# Designing a minibinder for an HPF/RaiA family protein

The target is an HPF/RaiA family ribosome-associated protein from a Saprospiraceae bacterium.

Target sequence: MQIIIHEGNAAHETVYPLLENGLKKFENWNPQVISAEVFCRELAGSVPENKQVEIKLNIPGQDLFVSSHKSHYEVAAKDALDKLRRQMRRRKDQLKKTL

Starting binder: LKKRIYKIIEENMDEAVSVAYEMGLRDKIVEIFLKSDESDEYLDDIADVVMENEELKYKILSL

This is the structural model for those sequences.
Amino acid sequence: MQIIIHEGNAAHETVYPLLENGLKKFENWNPQVISAEVFCRELAGSVPENKQVEIKLNIPGQDLFVSSHKSHYEVAAKDALDKLRRQMRRRKDQLKKTL
Amino acid sequence: LKKRIYKIIEENMDEAVSVAYEMGLRDKIVEIFLKSDESDEYLDDIADVVMENEELKYKILSL
């Protein structure tokens, strides 16, 4: 799996390895994934939960997309990875039901 | 008690992390996030950190 991370103004030393390690573990369960592209950005506005992490997976025939925004990029990254695991599990369950 | 703290952390992760960072525990929290495997075991590890620190425990229970 190719991993491309756009950390923006996120703390590179902590957020980058967290996302890279999480996506490598995700690939172990999901070898069909071609690439993952991550976007880290700070949202405009006055809310404290303005640290956004988005993950786009490129999979043969279908892309998956998750988004999270939290007060800390590390929390947003873990939440986005958790959402991604749940979406992939649901897709696999639907594929198993196909006759 | 640990079950209560686990549930509070699970429901208020952002706030719990903010309190831990304010108390100088950022490196420990980041280490837990980095070593977590395919389960939600990082929640249990964070709860263990909270249980080891009485001031942090009190603050988390107040969320």

Every structure and outcome here is computed rather than measured, with each design judged at its predicted interface.

## 1. Y21L+E38N

Binder Y21 rests against target H72, and binder E38 grazes target R85. What happens with leucine and asparagine in their places?

Prediction: The design comes out behind the start. L21 still meets H72, but binder D14 trades its hydrogen bonds to target S71 for a salt bridge to target K70. That exchange may be the cost, though neither substitution can be singled out.

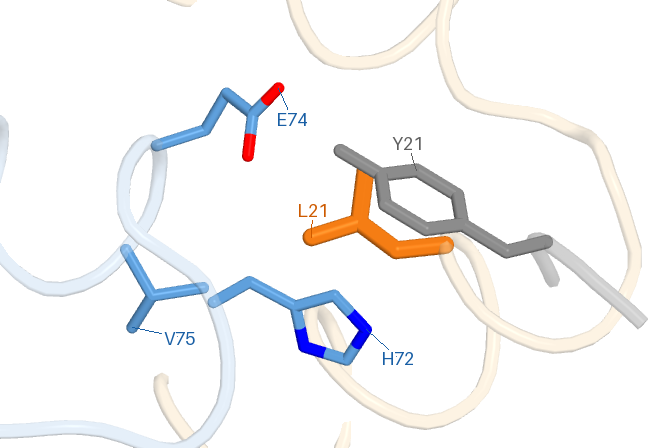
Y21L near target H72, E74 and V75, with the old side chain gray, the new one orange and target residues blue. Here and below, any dashes link polar atoms that lie close in one sampled model; only those that persist from model to model count as bonds in the text.

## 2. E38N+S39K

Binder E38, in a loop, and S39, in helix 4, both brush target R85. Does removing an acid and adding a lysine help?

Prediction: This pair comes out ahead and is carried forward. N38 has no lasting contact and K39 only grazes target D82, while binder D37 gains a salt bridge to target K78. The shift in local charge may help position D37.

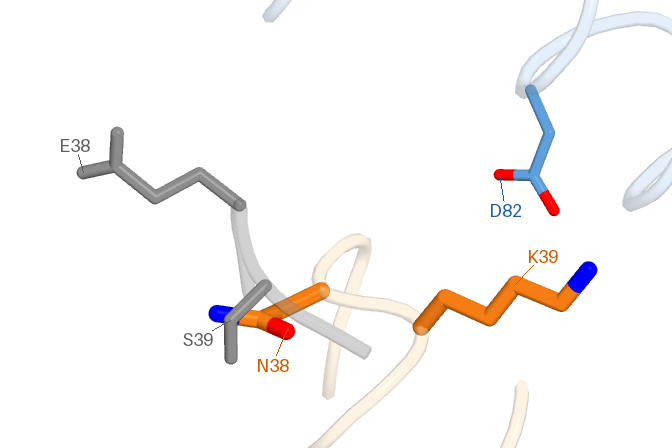
E38N+S39K near target D82, with the old binder overlaid on the new pose.

## 3. Y21S+Y42K

Binder Y21 lies against target H72, and binder Y42 against target K78. Can serine and lysine replace these rings?

Prediction: The design falls far behind the best design so far, and the binder cannot be placed reliably. Plausibly, serine offers too little packing surface, or lysine is repelled by K78.

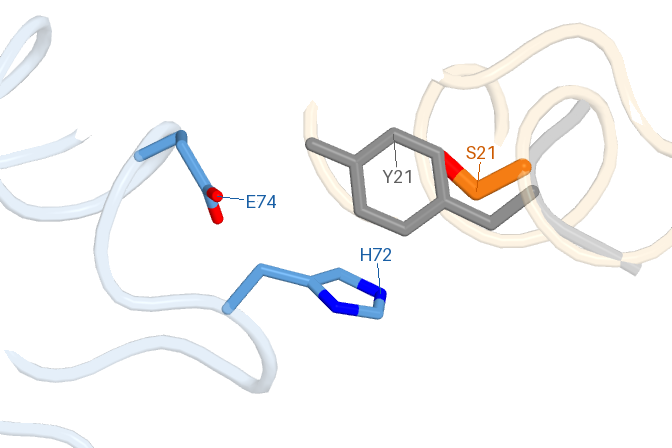
Y21S overlaid on the earlier pose, near target H72 and E74.

## 4. R4I+Y21L+L34V

Binder R4, in helix 1, has no regular partner on the target. Binder Y21 touches target H72, and binder L34, in helix 3, touches target P17 and L18. How do branched hydrophobic replacements fare?

Prediction: They come out ahead, and all three are kept. L21 retains H72, which binder E22 now also leans on. The shorter V34 meets target L18 and N21, and its backbone hydrogen-bonds to target K25, perhaps seating helix 3 better. Y21L has now appeared in both a loss and a gain, so its own effect is unclear.

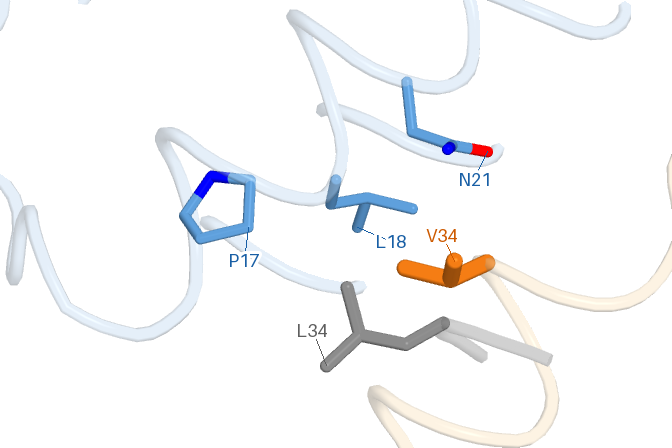
L34V beside target P17, L18 and N21.

## 5. D14Q+S18L

In helix 2, binder D14 touches target K70 and hydrogen-bonds to the side chain and backbone of target S71, but lies near another acid, target E49. Binder S18 hydrogen-bonds to target H72. What if D14 loses its charge and S18 its hydroxyl?

Prediction: The pair lands far behind, with no dependable binding pose. Leucine's side chain cannot hydrogen-bond and glutamine is longer than aspartate, so lost bonds may outweigh any relief from repulsion.

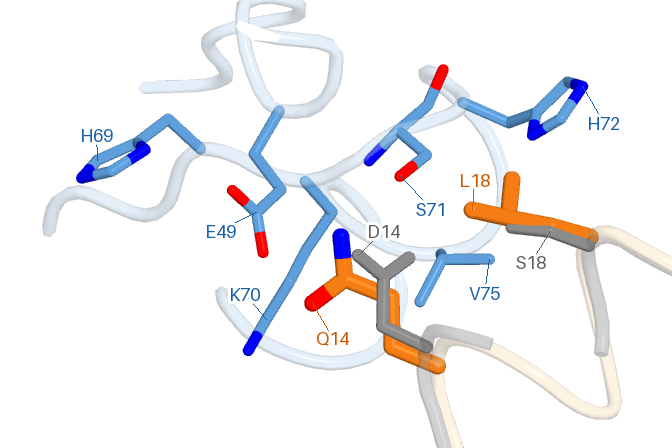
D14Q+S18L overlaid on the earlier pose, near target E49, K70, S71 and H72.

## 6. D14E+L21P

Binder D14 bonds to target S71, and binder L21 covers target H72. Will helix 2 accept a longer acid and a proline?

Prediction: This design comes out far behind, and its position on the target is uncertain. Proline lacks the backbone NH a helix uses and may distort it, so the result says little about glutamate alone.

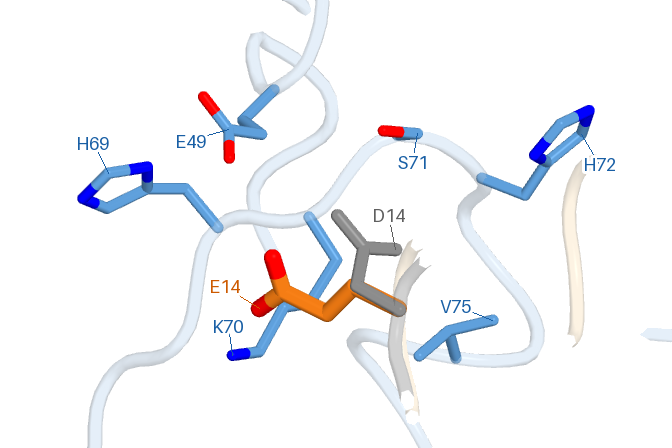
D14E overlaid on the earlier pose, near target E49, K70 and S71.

## 7. D14F+L21F

Binder D14 and L21 meet the target loop at S71 and H72. What does phenylalanine do at both positions?

Prediction: It puts the design far behind. F14 touches target K70, V75 and D79, and F21 spreads over target H72, E74 and V75, but the hydrogen bonds from position 14 to S71 are gone. Broader packing apparently does not replace them, even with binder S18 now bonding to S71.

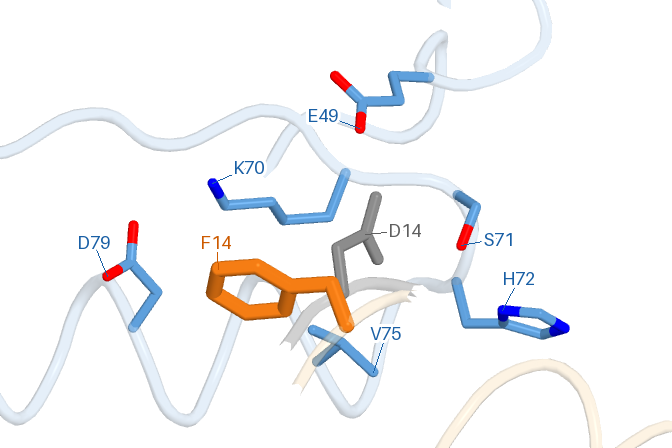
D14F among target K70, S71, V75 and D79.

## 8. M23N+S36W

Both positions are in binder loops. M23 has no consistent target contact, while the backbone of S36 hydrogen-bonds to target K78. Do asparagine and a bulky tryptophan make a difference?

Prediction: The design moves ahead and becomes the best design so far. W36 keeps the backbone bond, and N23 finds no partner. Binder D37 gains a salt bridge to target R85, while binder V34 loses target L18. The benefit may be indirect, through loop shape.

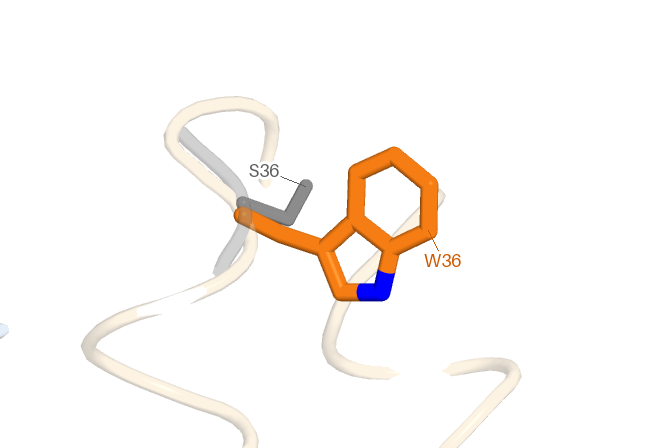
S36W, with no target residue near enough to draw.

## 9. D14R+S18D

Binder D14 bonds to target S71 close to the acidic target E49, and binder S18 bonds to target H72. What about a positive charge at 14 and an acid at 18?

Prediction: Far behind is where this design lands, without a trustworthy pose. Arginine could in principle attract E49, but it probably cannot reproduce the way a short carboxylate accepts hydrogen bonds from S71.

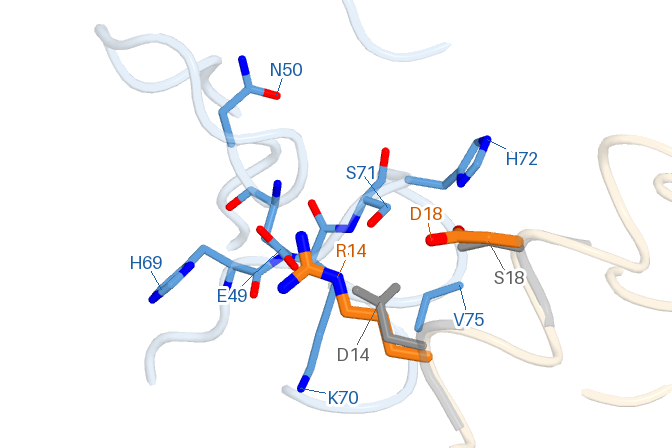
D14R+S18D overlaid on the earlier pose, near target E49, K70, S71 and H72.

## 10. R26H+Y42F

Binder R26, in helix 3, touches target T14 and forms a salt bridge with target E74. Binder Y42 rests on target K78 and D82 and hydrogen-bonds to D82. Can histidine and phenylalanine do these jobs?

Prediction: The design drops far behind and has no clear placement. Histidine is shorter than arginine and mostly neutral, and phenylalanine lacks tyrosine's hydroxyl, so each probably gives up a link to a target acid.

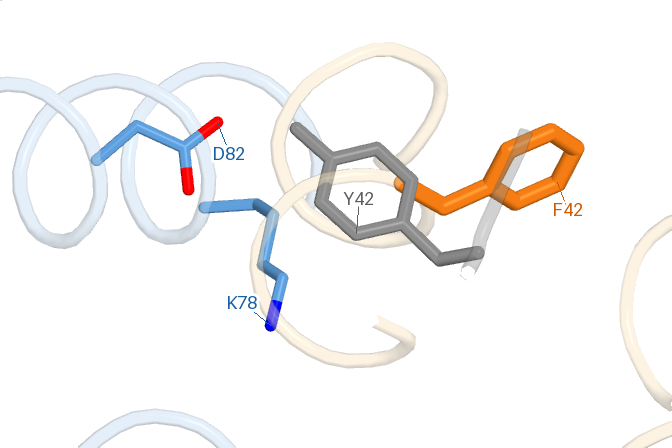
Y42F overlaid on the earlier pose, beside target K78 and D82.

## 11. F33Y+K39E+D40S

Binder F33 sits against target L18 and K78, its backbone bonded to K78. In helix 4, binder K39 skims target D82, and binder D40 has no stable contact. What follows from an added hydroxyl and rearranged charges?

Prediction: The combination comes out far behind. Y33 keeps the packing but loses the backbone bond, and neither E39 nor S40 engages the target. Binder D14 again swaps its bonds to target S71 for a salt bridge to target K70, suggesting that the whole binder shifts.

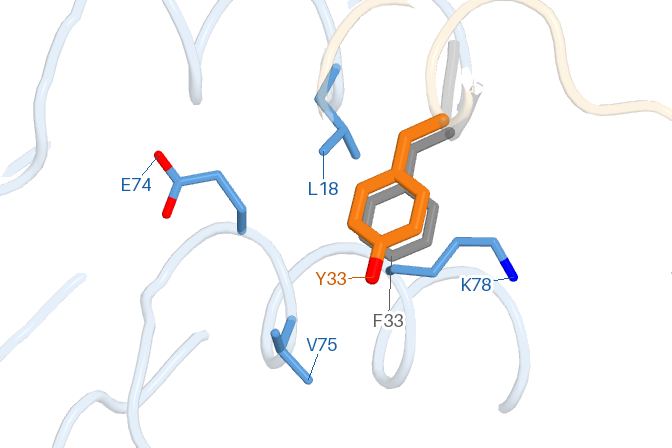
F33Y among target L18, E74, V75 and K78.

## 12. L25F+D45K

Neither binder L25, in a loop, nor binder D45, in helix 4, keeps contact with the target. Do a larger hydrophobic residue and a charge reversal matter there?

Prediction: The design comes out ahead, and both substitutions stay. Neither new residue holds a target contact. Binder V34 regains target L18, while binder K35 loses a backbone bond to target K25. These contacts do not clearly explain the gain.

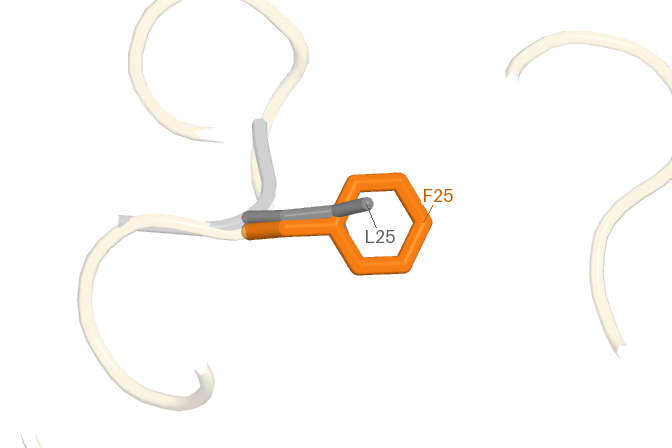
L25F, with no target residue close enough to show.

## 13. S18Y+Y42E

Binder S18 hydrogen-bonds to target H72, and binder Y42 lies along target K78 while bonding to target D82. How does a ring at 18 work with an acid at 42?

Prediction: Together they fall far behind. Y18 presses on target S71 and H72 without the hydrogen bond, and binder D14 loses S71, possibly crowded out. E42 forms a salt bridge with K78 but leaves D82, whose like charge may repel it.

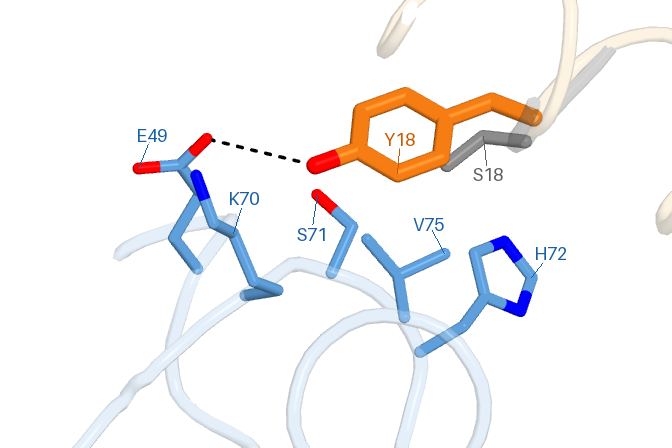
S18Y near target K70, S71 and H72.

## 14. L21S+R26V

Binder L21 touches target H72, and binder R26 reaches target T14 and E74. Are smaller side chains enough?

Prediction: The design is far behind, and no reliable pose emerges. Valine cannot form the salt bridge to E74 and serine would cover less of H72, and either loss could be responsible.

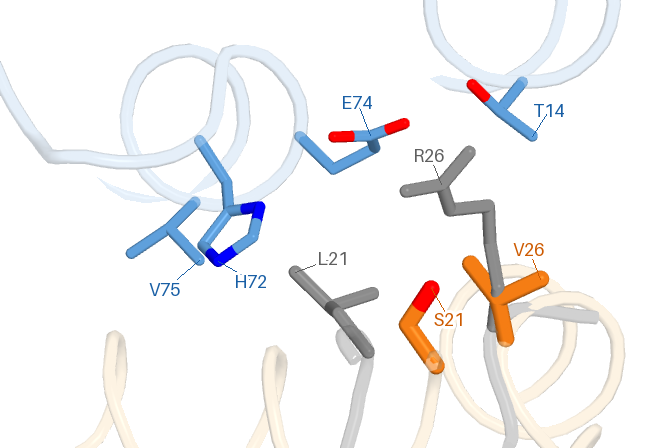
L21S+R26V near target T14, H72, E74 and V75.

## 15. D14V+N38Y+Y42Q

Binder D14 bonds to target S71, binder N38 lightly touches target R85, and binder Y42 spans target K78 and D82. What do valine, tyrosine and glutamine bring?

Prediction: They leave the design far behind. V14 meets target K70 and V75 without bonding to S71, Y38 has no regular contact, and Q42 only grazes K78. The hydrogen bond from binder S18 to target H72 disappears, as do the backbone bonds from binder F33 and W36 to K78. The interface seems to loosen at both ends.

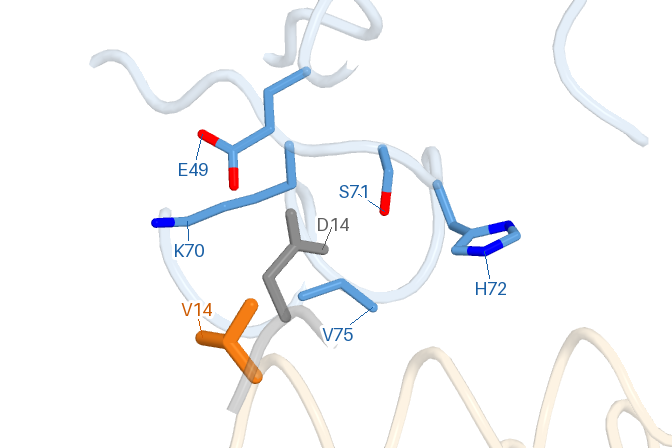
D14V near target K70, S71 and V75.

## 16. V17F+V30S+F33Q

Binder V17 touches target V75, binder V30 touches target T14, and binder F33 lies against target L18 and K78. What if helix 2 gains bulk while helix 3 turns more polar?

Prediction: The design comes out far behind, with a pose too uncertain to read contacts from. Serine and glutamine probably weaken the hydrophobic face against the target helices, and F17 may crowd V75.

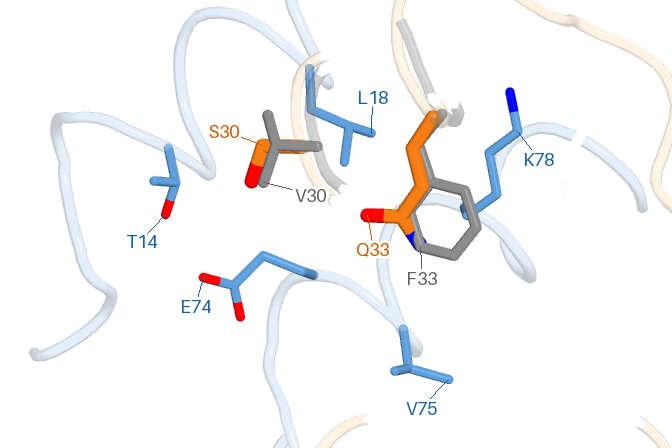
V30S+F33Q near target T14, L18, E74, V75 and K78.

## 17. E22D+V34A+Y42F

Binder E22 touches and hydrogen-bonds to target H72. Binder V34 meets target L18 and N21, and binder Y42 bonds to target D82. Can each side chain be trimmed a little?

Prediction: The trimmed design ends up far behind. D22 keeps the hydrogen bond without the packing, A34 loses L18, and F42 retains only target K78. Binder D14 also loses its bonds to target S71. Several small losses may add up.

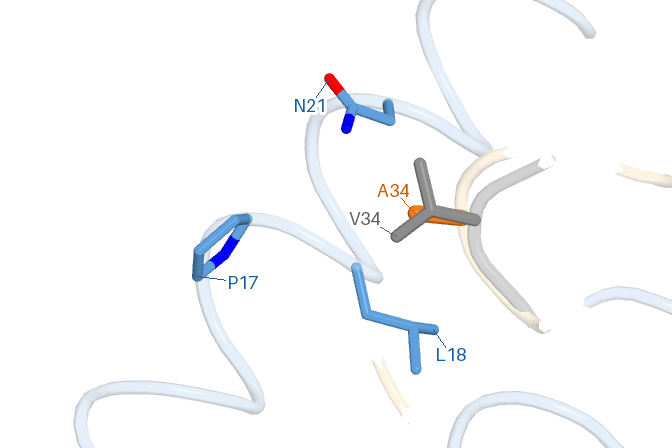
V34A beside target P17, L18 and N21.

## What does this target want from a binder?

The best overall is design 12, which carries R4I+Y21L+M23N+L25F+L34V+S36W+E38N+S39K+D45K. It comes out far ahead of the start in the prediction, and its interface is modelled with confidence.

Final binder: LKKIIYKIIEENMDEAVSVALENGFRDKIVEIFVKWDNKDEYLDKIADVVMENEELKYKILSL

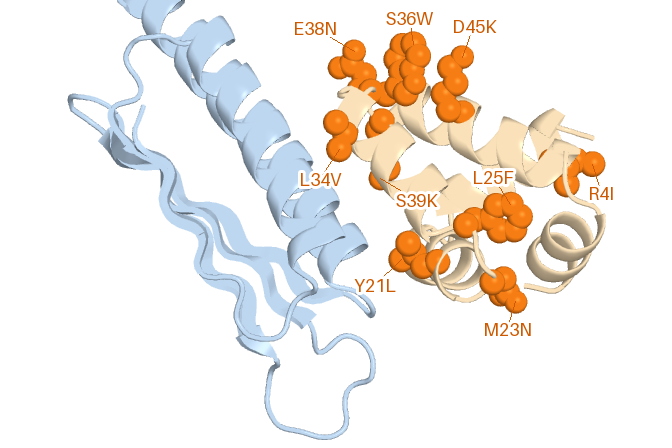
The final complex, with the target pale blue, the binder pale orange and side chains that differ from the start as orange spheres.

The predictions favor preserving the main contacts while adjusting their surroundings. Substitutions always come in groups here, so the needs of any one position are inferred.

On binder helix 2, they favor short polar side chains facing the target loop: D14 bonded to target S71, and S18 to target H72. Every design that replaces either falls far behind, and those in which D14 trades its S71 bonds for a salt bridge to target K70 also lose ground. Nearby, binder V17 covers target V75, while binder L21 and E22 lie against H72.

On binder helix 3, they favor a long positive side chain, R26, for target E74, and a hydrophobic face of V30, F33 and V34 against target T14, L18, N21 and K78. Binder backbone bonds hold target K25 and K78, and the acidic binder D37 pairs with target K25 and R85. On helix 4, binder Y42 offers both a ring for K78 and a hydroxyl for target D82.

The predictions argue against exchanging these hydrogen bonds for bulk, putting serine or proline at binder position 21, making the hydrophobic face polar, or trimming several contact residues at once.